The target was the TRAM domain of tRNA-2-methylthio-N(6)-dimethylallyladenosine synthase from Clostridioides difficile.

Target sequence: EINDGYKDRIVEVLVEGRSKNNENKFAGRTRQNKLVNFEGGNDDLIGKLVMVKITEPRTFSLNGILVN

Starting minibinder: SEAERQRLIAYLKREIRDLKASLPVTIKDAKAVYKALMAVAAKVPEAAKKGGGKTPDAKLYEKLKDDLQDGIDVANFKIDVIKRLTPLLAANQ

All structures and binding outcomes described here came from computation, and none was measured in an experiment.

Round 1 made the substitution L88E in helix 3 of the binder, and predicted affinity increased. The starting design could not be placed on the target with confidence, whereas this variant could. E88 itself made no lasting contact with the target, so contacts did not explain the gain. Replacing a hydrophobic side chain with a charged one may have favored a single arrangement of the helix or discouraged competing ways of docking. The L88E design became the reference, the best design so far, on which the next substitution was made.

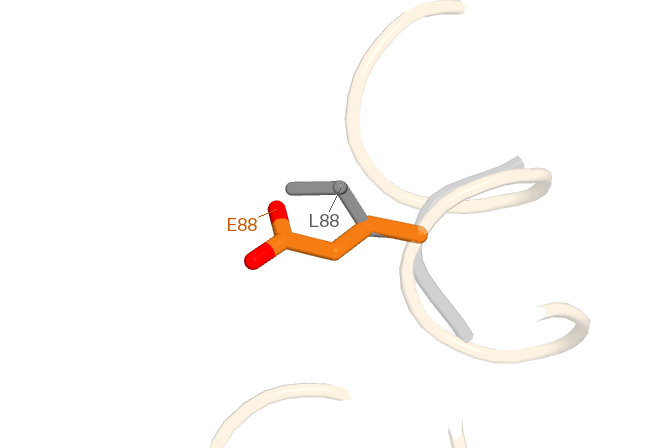
L88E with the old binder laid onto the new pose, in a scheme of gray for the old side chain, orange for the new and blue for target residues, none of which is near enough to appear here. Dashes in these pictures mark polar contacts in a single prediction; some don't hold up in repeat predictions, and the text doesn't count them.

In round 2, T55S left computed binding about the same. This binder position lay in a loop, and neither threonine nor serine engaged the target consistently. Removing a methyl group while keeping the hydroxyl apparently mattered little there. The reference stayed as it was.

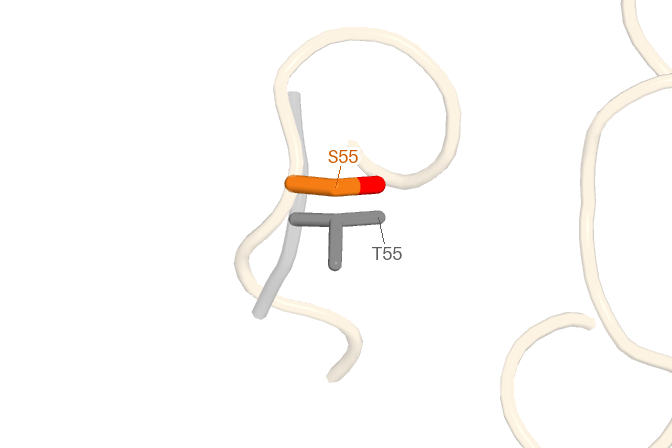
T55S, with no target residue close enough to be drawn.

Round 3 combined D29I in helix 1 with K63N and D67Q in helix 3, and the variant was expected to be a much weaker binder. In the reference, binder D29 had rested against target F60, and binder K63 had lain along target R58 with a backbone hydrogen bond to it. Binder D67 had formed a salt bridge with that arginine and also touched F60. After the substitutions, no reliable pose emerged. All three disturbed the area facing the same target loop, and a neutral glutamine could not have kept the salt bridge, but the loss could not be assigned to any one of them. None was kept.

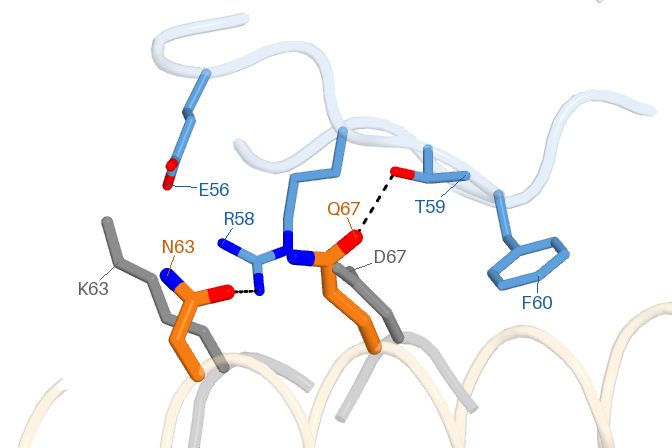
D67Q and K63N, shown with target E56, R58, T59 and F60.

With D73H in round 4, computed binding went down. The aspartate, in binder helix 3, had formed a salt bridge with target K20. The histidine instead hydrogen-bonded to target R29 and leaned on target L35. These new contacts apparently did not repay the loss of a negative charge beside a lysine, and D73 was retained.

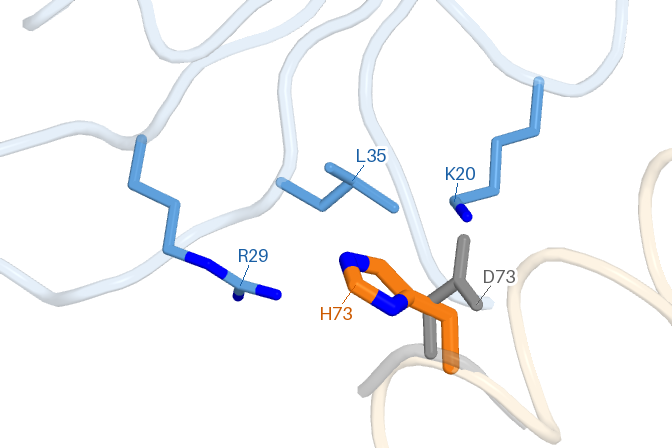
D73H, shown with target K20, R29 and L35.

Round 5 tried F77Y, also in helix 3, and predicted affinity decreased. Binder F77 had packed against target R29 and N33. The tyrosine preserved that packing and added a hydrogen bond to N33, so the contacts offered no clear reason for the decline. One possibility was that the hydroxyl cost more to pull out of water than the new bond returned. The reference kept its phenylalanine.

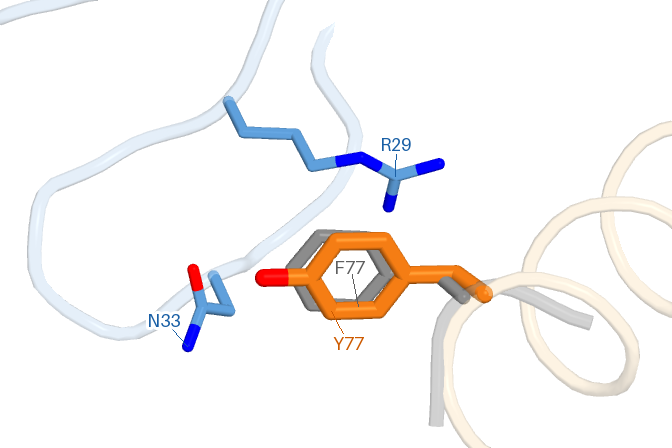
F77Y, shown with target R29 and N33.

Round 6 brought together V25T in helix 1 with V74T and K83Q in helix 3, and computed binding went up sharply. Binder positions 25 and 83 had no stable contact with the target before or after. Binder V74 had sat against target L35, whereas T74 sat against target F60, and the binder as a whole shifted. In the new pose, binder Y11 hydrogen-bonded to target R29, binder E15 formed a salt bridge with the same arginine, and binder L19 packed against target N33. In exchange, binder K63 let go of target R58, and binder D66 lost a backbone hydrogen bond to target N21.

The gain plausibly came from this new seating, which brought more of helix 1 against the target. Threonine is shaped much like valine but carries a hydroxyl, so it can still pack while being more comfortable near water. No variant separated the three substitutions, however, and none could be credited alone. All were carried into the new reference.

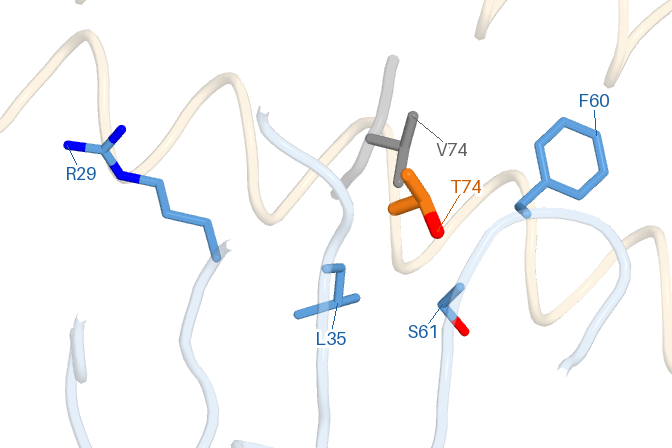
V74T, shown with target R29, L35, F60 and S61.

In round 7, D70E caused a large decrease in predicted affinity. Binder D70, in helix 3, had been closely fitted to a target loop. It packed against R58 and F60, formed a salt bridge with R58, and hydrogen-bonded to the backbone of T59, F60 and S61 as well as to the S61 side chain. With glutamate, the binder no longer had a dependable placement. The charge was unchanged, which suggested that the loop needed a carboxylate at just the reach of aspartate, and that an extra methylene overshot it. The substitution was dropped.

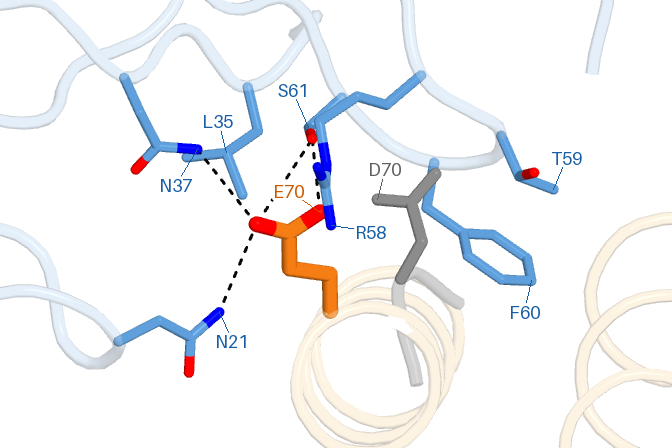
D70E, shown with target N21, L35, N37 and R58 through S61.

The round 8 variant, D80N, was expected to be a far weaker binder. Binder D80, further along helix 3, had formed a salt bridge with target K20, while the asparagine found no regular partner. The pose shifted, and binder Y11 and E15 came away from target R29, as did binder L19 from target N33. Binder K63 returned to target R58, regaining its packing and backbone hydrogen bond but bringing like charges close together. Because asparagine is nearly the size of aspartate, the charge was probably what had helped hold the round 6 pose. D80 stayed.

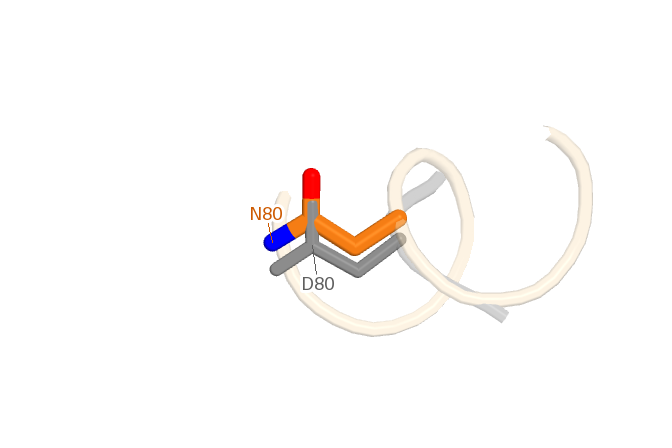
D80N with the old binder laid onto the new pose and no target residue within drawing range.

Round 9 introduced P87A in helix 3, and predicted affinity increased. Neither residue made a persistent contact with the target, and the hydrogen bond from binder Y11 to target R29 was lost, so contacts did not account for the result. Proline lacks the backbone NH that a helix uses for hydrogen bonding, whereas alanine strongly favors helices. The substitution may therefore have steadied the end of the helix that carried much of the interface. This design became the reference.

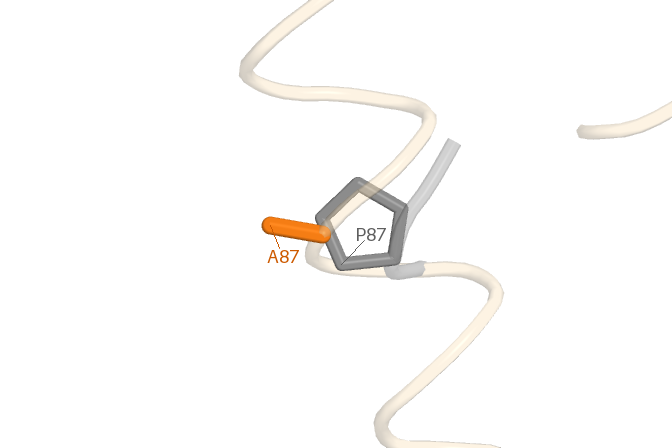
P87A, with no target residue near enough to be shown.

Computed binding went down steeply with F77L in round 10. In the current pose, binder F77 spread across target E16, A27, G28, R29 and L35, while leucine reached only L35. A flat ring can lie over the shallow surface left by alanine and glycine and against the long side chain of arginine. Leucine was hydrophobic too, but it seemed to lack the breadth to cover this patch of the target's strands. It was not adopted.

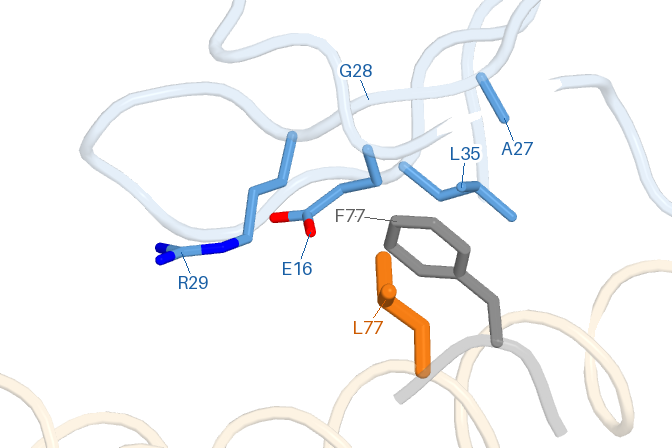
F77L, shown with target E16, A27, G28, R29 and L35.

In round 11, V81A produced a design expected to be a much weaker binder. Binder V81, one helical turn from F77, had packed against target E16 and R29, and the shorter alanine held neither. Binder F77 also lost touch with target E16 and A27, and the salt bridge between binder D66 and target R58 disappeared. Valine probably did double duty, covering the nonpolar stems of the charged target side chains and helping to seat the neighboring ring. The reference was unchanged.

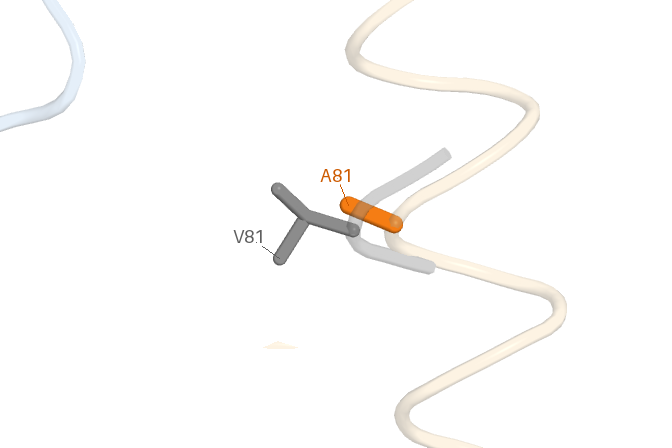
V81A with the old binder laid onto the new pose and no target residue close enough to appear.

Round 12 tested D70K, and predicted affinity decreased greatly. The aspartate's salt bridge, hydrogen bonds and packing along target R58 through S61 gave way to a complex with no trustworthy pose. Lysine would have set a long, positive side chain beside the target arginine, with no means of accepting hydrogen bonds from the loop's backbone. As with glutamate, the likely problem was the loss of a precisely placed carboxylate. D70 was kept.

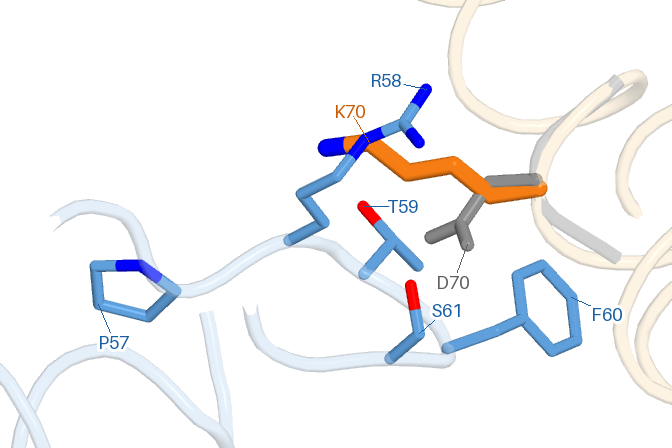
D70K with the variant laid onto the earlier design's pose, shown with target P57 through S61.

Round 13 combined A30G in helix 1 with D67E and F77L in helix 3, and computed binding went down by a wide margin. Binder position 30 only grazed target F60 as either residue. Binder D67, which by then hydrogen-bonded to and packed against target T59, kept both interactions as glutamate. Binder L77 again touched only target L35. Elsewhere, salt bridges broke between binder D70 and target R58 and between binder D80 and target K20, and binder V81 left target E16. F77L had caused a large drop alone and could have been enough here, so the effects of A30G and D67E remained unknown. The set was discarded.

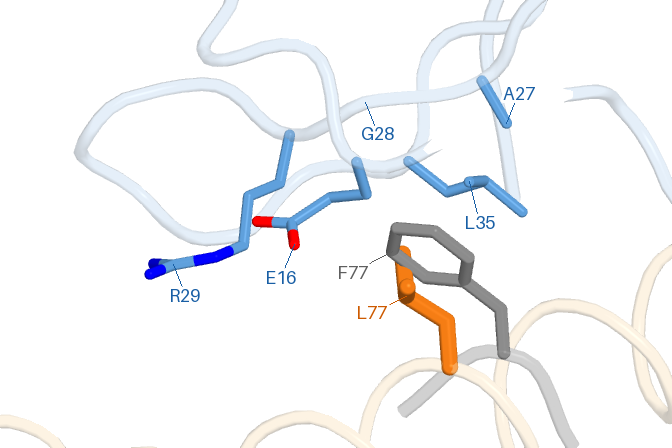
F77L within the combined variant, shown with target E16, A27, G28, R29 and L35.

With L19A in round 14, predicted affinity decreased substantially. Binder L19, in helix 1, had rested on target N33, and alanine no longer made steady contact. The salt bridge from binder D66 to target R58 was lost as well. The leucine's bulk may have propped helix 1 against the target in a way that also steadied distant contacts. L19 remained in the reference.

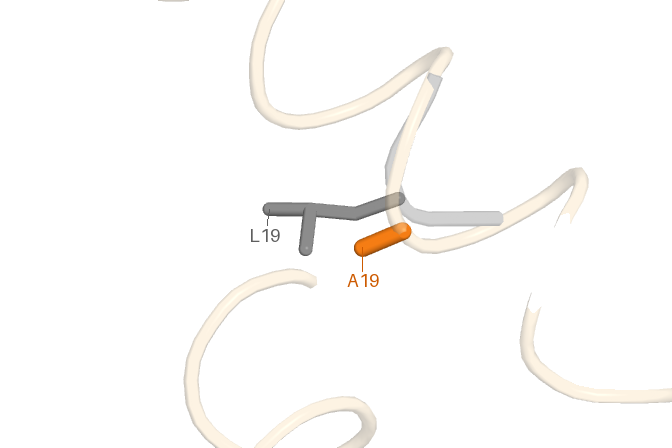
L19A with the old binder laid onto the new pose and no target residue near enough to be drawn.

Round 15 made F77I, and the result was expected to be a far weaker binder. Isoleucine kept the ring's contacts with target R29 and L35 but not those with E16, A27 or G28. Binder E15 lost its salt bridge to target R29, and binder D66 and D70 lost theirs to target R58. Taken with the leucine result and with tyrosine in the earlier pose, this suggested that the site preferred a broad aromatic ring with no polar tip. F77 was retained.

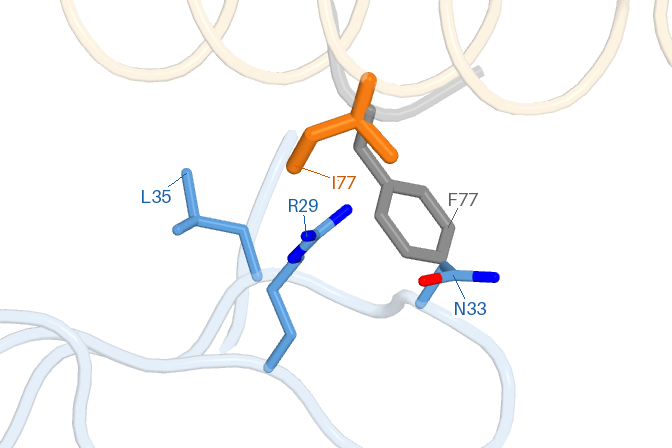
F77I with the old binder laid onto the new pose, shown with target R29, N33 and L35.

In round 16, D67H sent computed binding down sharply. Histidine hydrogen-bonded to and packed against target T59 just as binder D67 had, so the position's own contacts did not explain the drop. One turn away, however, binder D70 lost its salt bridge with target R58. A bulkier, mostly neutral side chain may have upset the acidic cluster that held this arginine in place. The substitution was not carried forward.

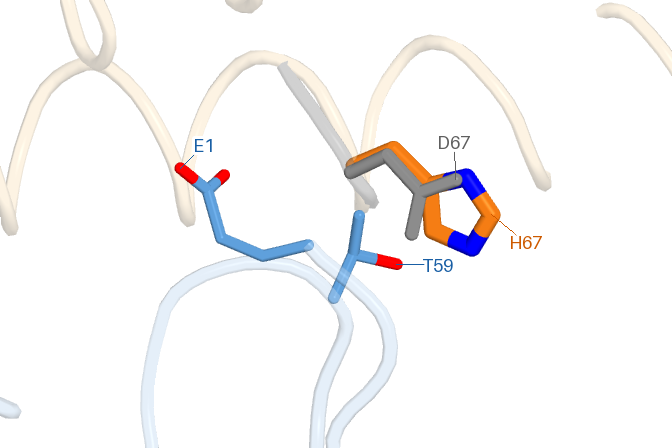
D67H, shown with target E1 and T59.

Round 17 tried D70S, and predicted affinity decreased by a large amount. Where binder D70 had gripped the target loop from R58 to S61, the serine variant could not be positioned with any certainty. Serine can hydrogen-bond, but it is shorter than aspartate and uncharged. A longer acid, a base and a small polar residue had now each had the same effect, implying that both the length and the charge of aspartate mattered. The reference was left as it stood.

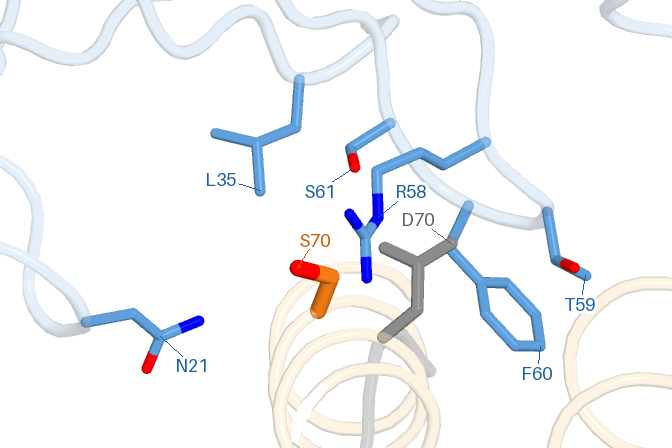
D70S, shown with target N21, L35 and R58 through S61.

The best design overall came from round 9 and carried V25T, V74T, K83Q, P87A and L88E. It had a confidently predicted interface and was expected to be a much stronger binder than the starting design.

Final sequence: SEAERQRLIAYLKREIRDLKASLPTTIKDAKAVYKALMAVAAKVPEAAKKGGGKTPDAKLYEKLKDDLQDGIDTANFKIDVIQRLTAELAANQ

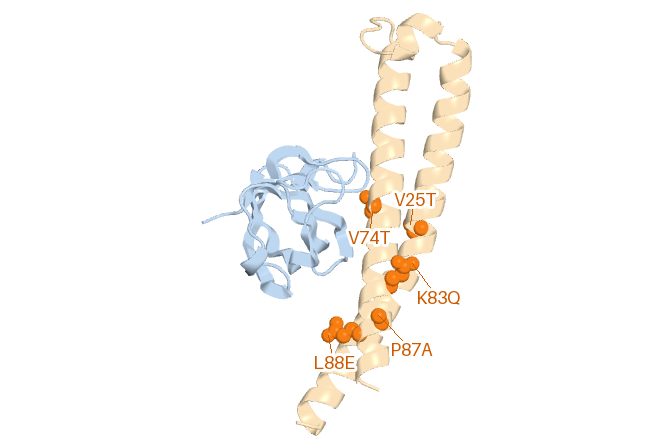
The whole final complex, with the target in pale blue, the binder in pale orange and the side chains that differ from the start as orange spheres.

The predictions favored a binder whose helix 3 met the target's R58 to S61 loop with short acidic side chains. Aspartate at binder position 70 was central, flanked by binder D66 pairing with target R58 and binder D67 bonding to target T59. Binder T26, D29, V33 and T74 packed around target F60. On the target's strands, the predictions favored phenylalanine at binder position 77 over A27, G28 and their neighbors, valine at 81 against target E16 and R29, and leucine at 19 against target N33. Polar pairs completed the interface: binder D80 with target K20, binder E15 with target R29, binder R84 with target E16, and binder D73 with target N21. Off the interface, alanine at binder position 87 and glutamate at 88 were preferred.

The changes to avoid, by these predictions, were altering the length or charge of binder D70, replacing the acids at 67, 73 or 80 with neutral residues, trimming L19 or V81 to alanine, and exchanging F77 for an aliphatic side chain or for tyrosine.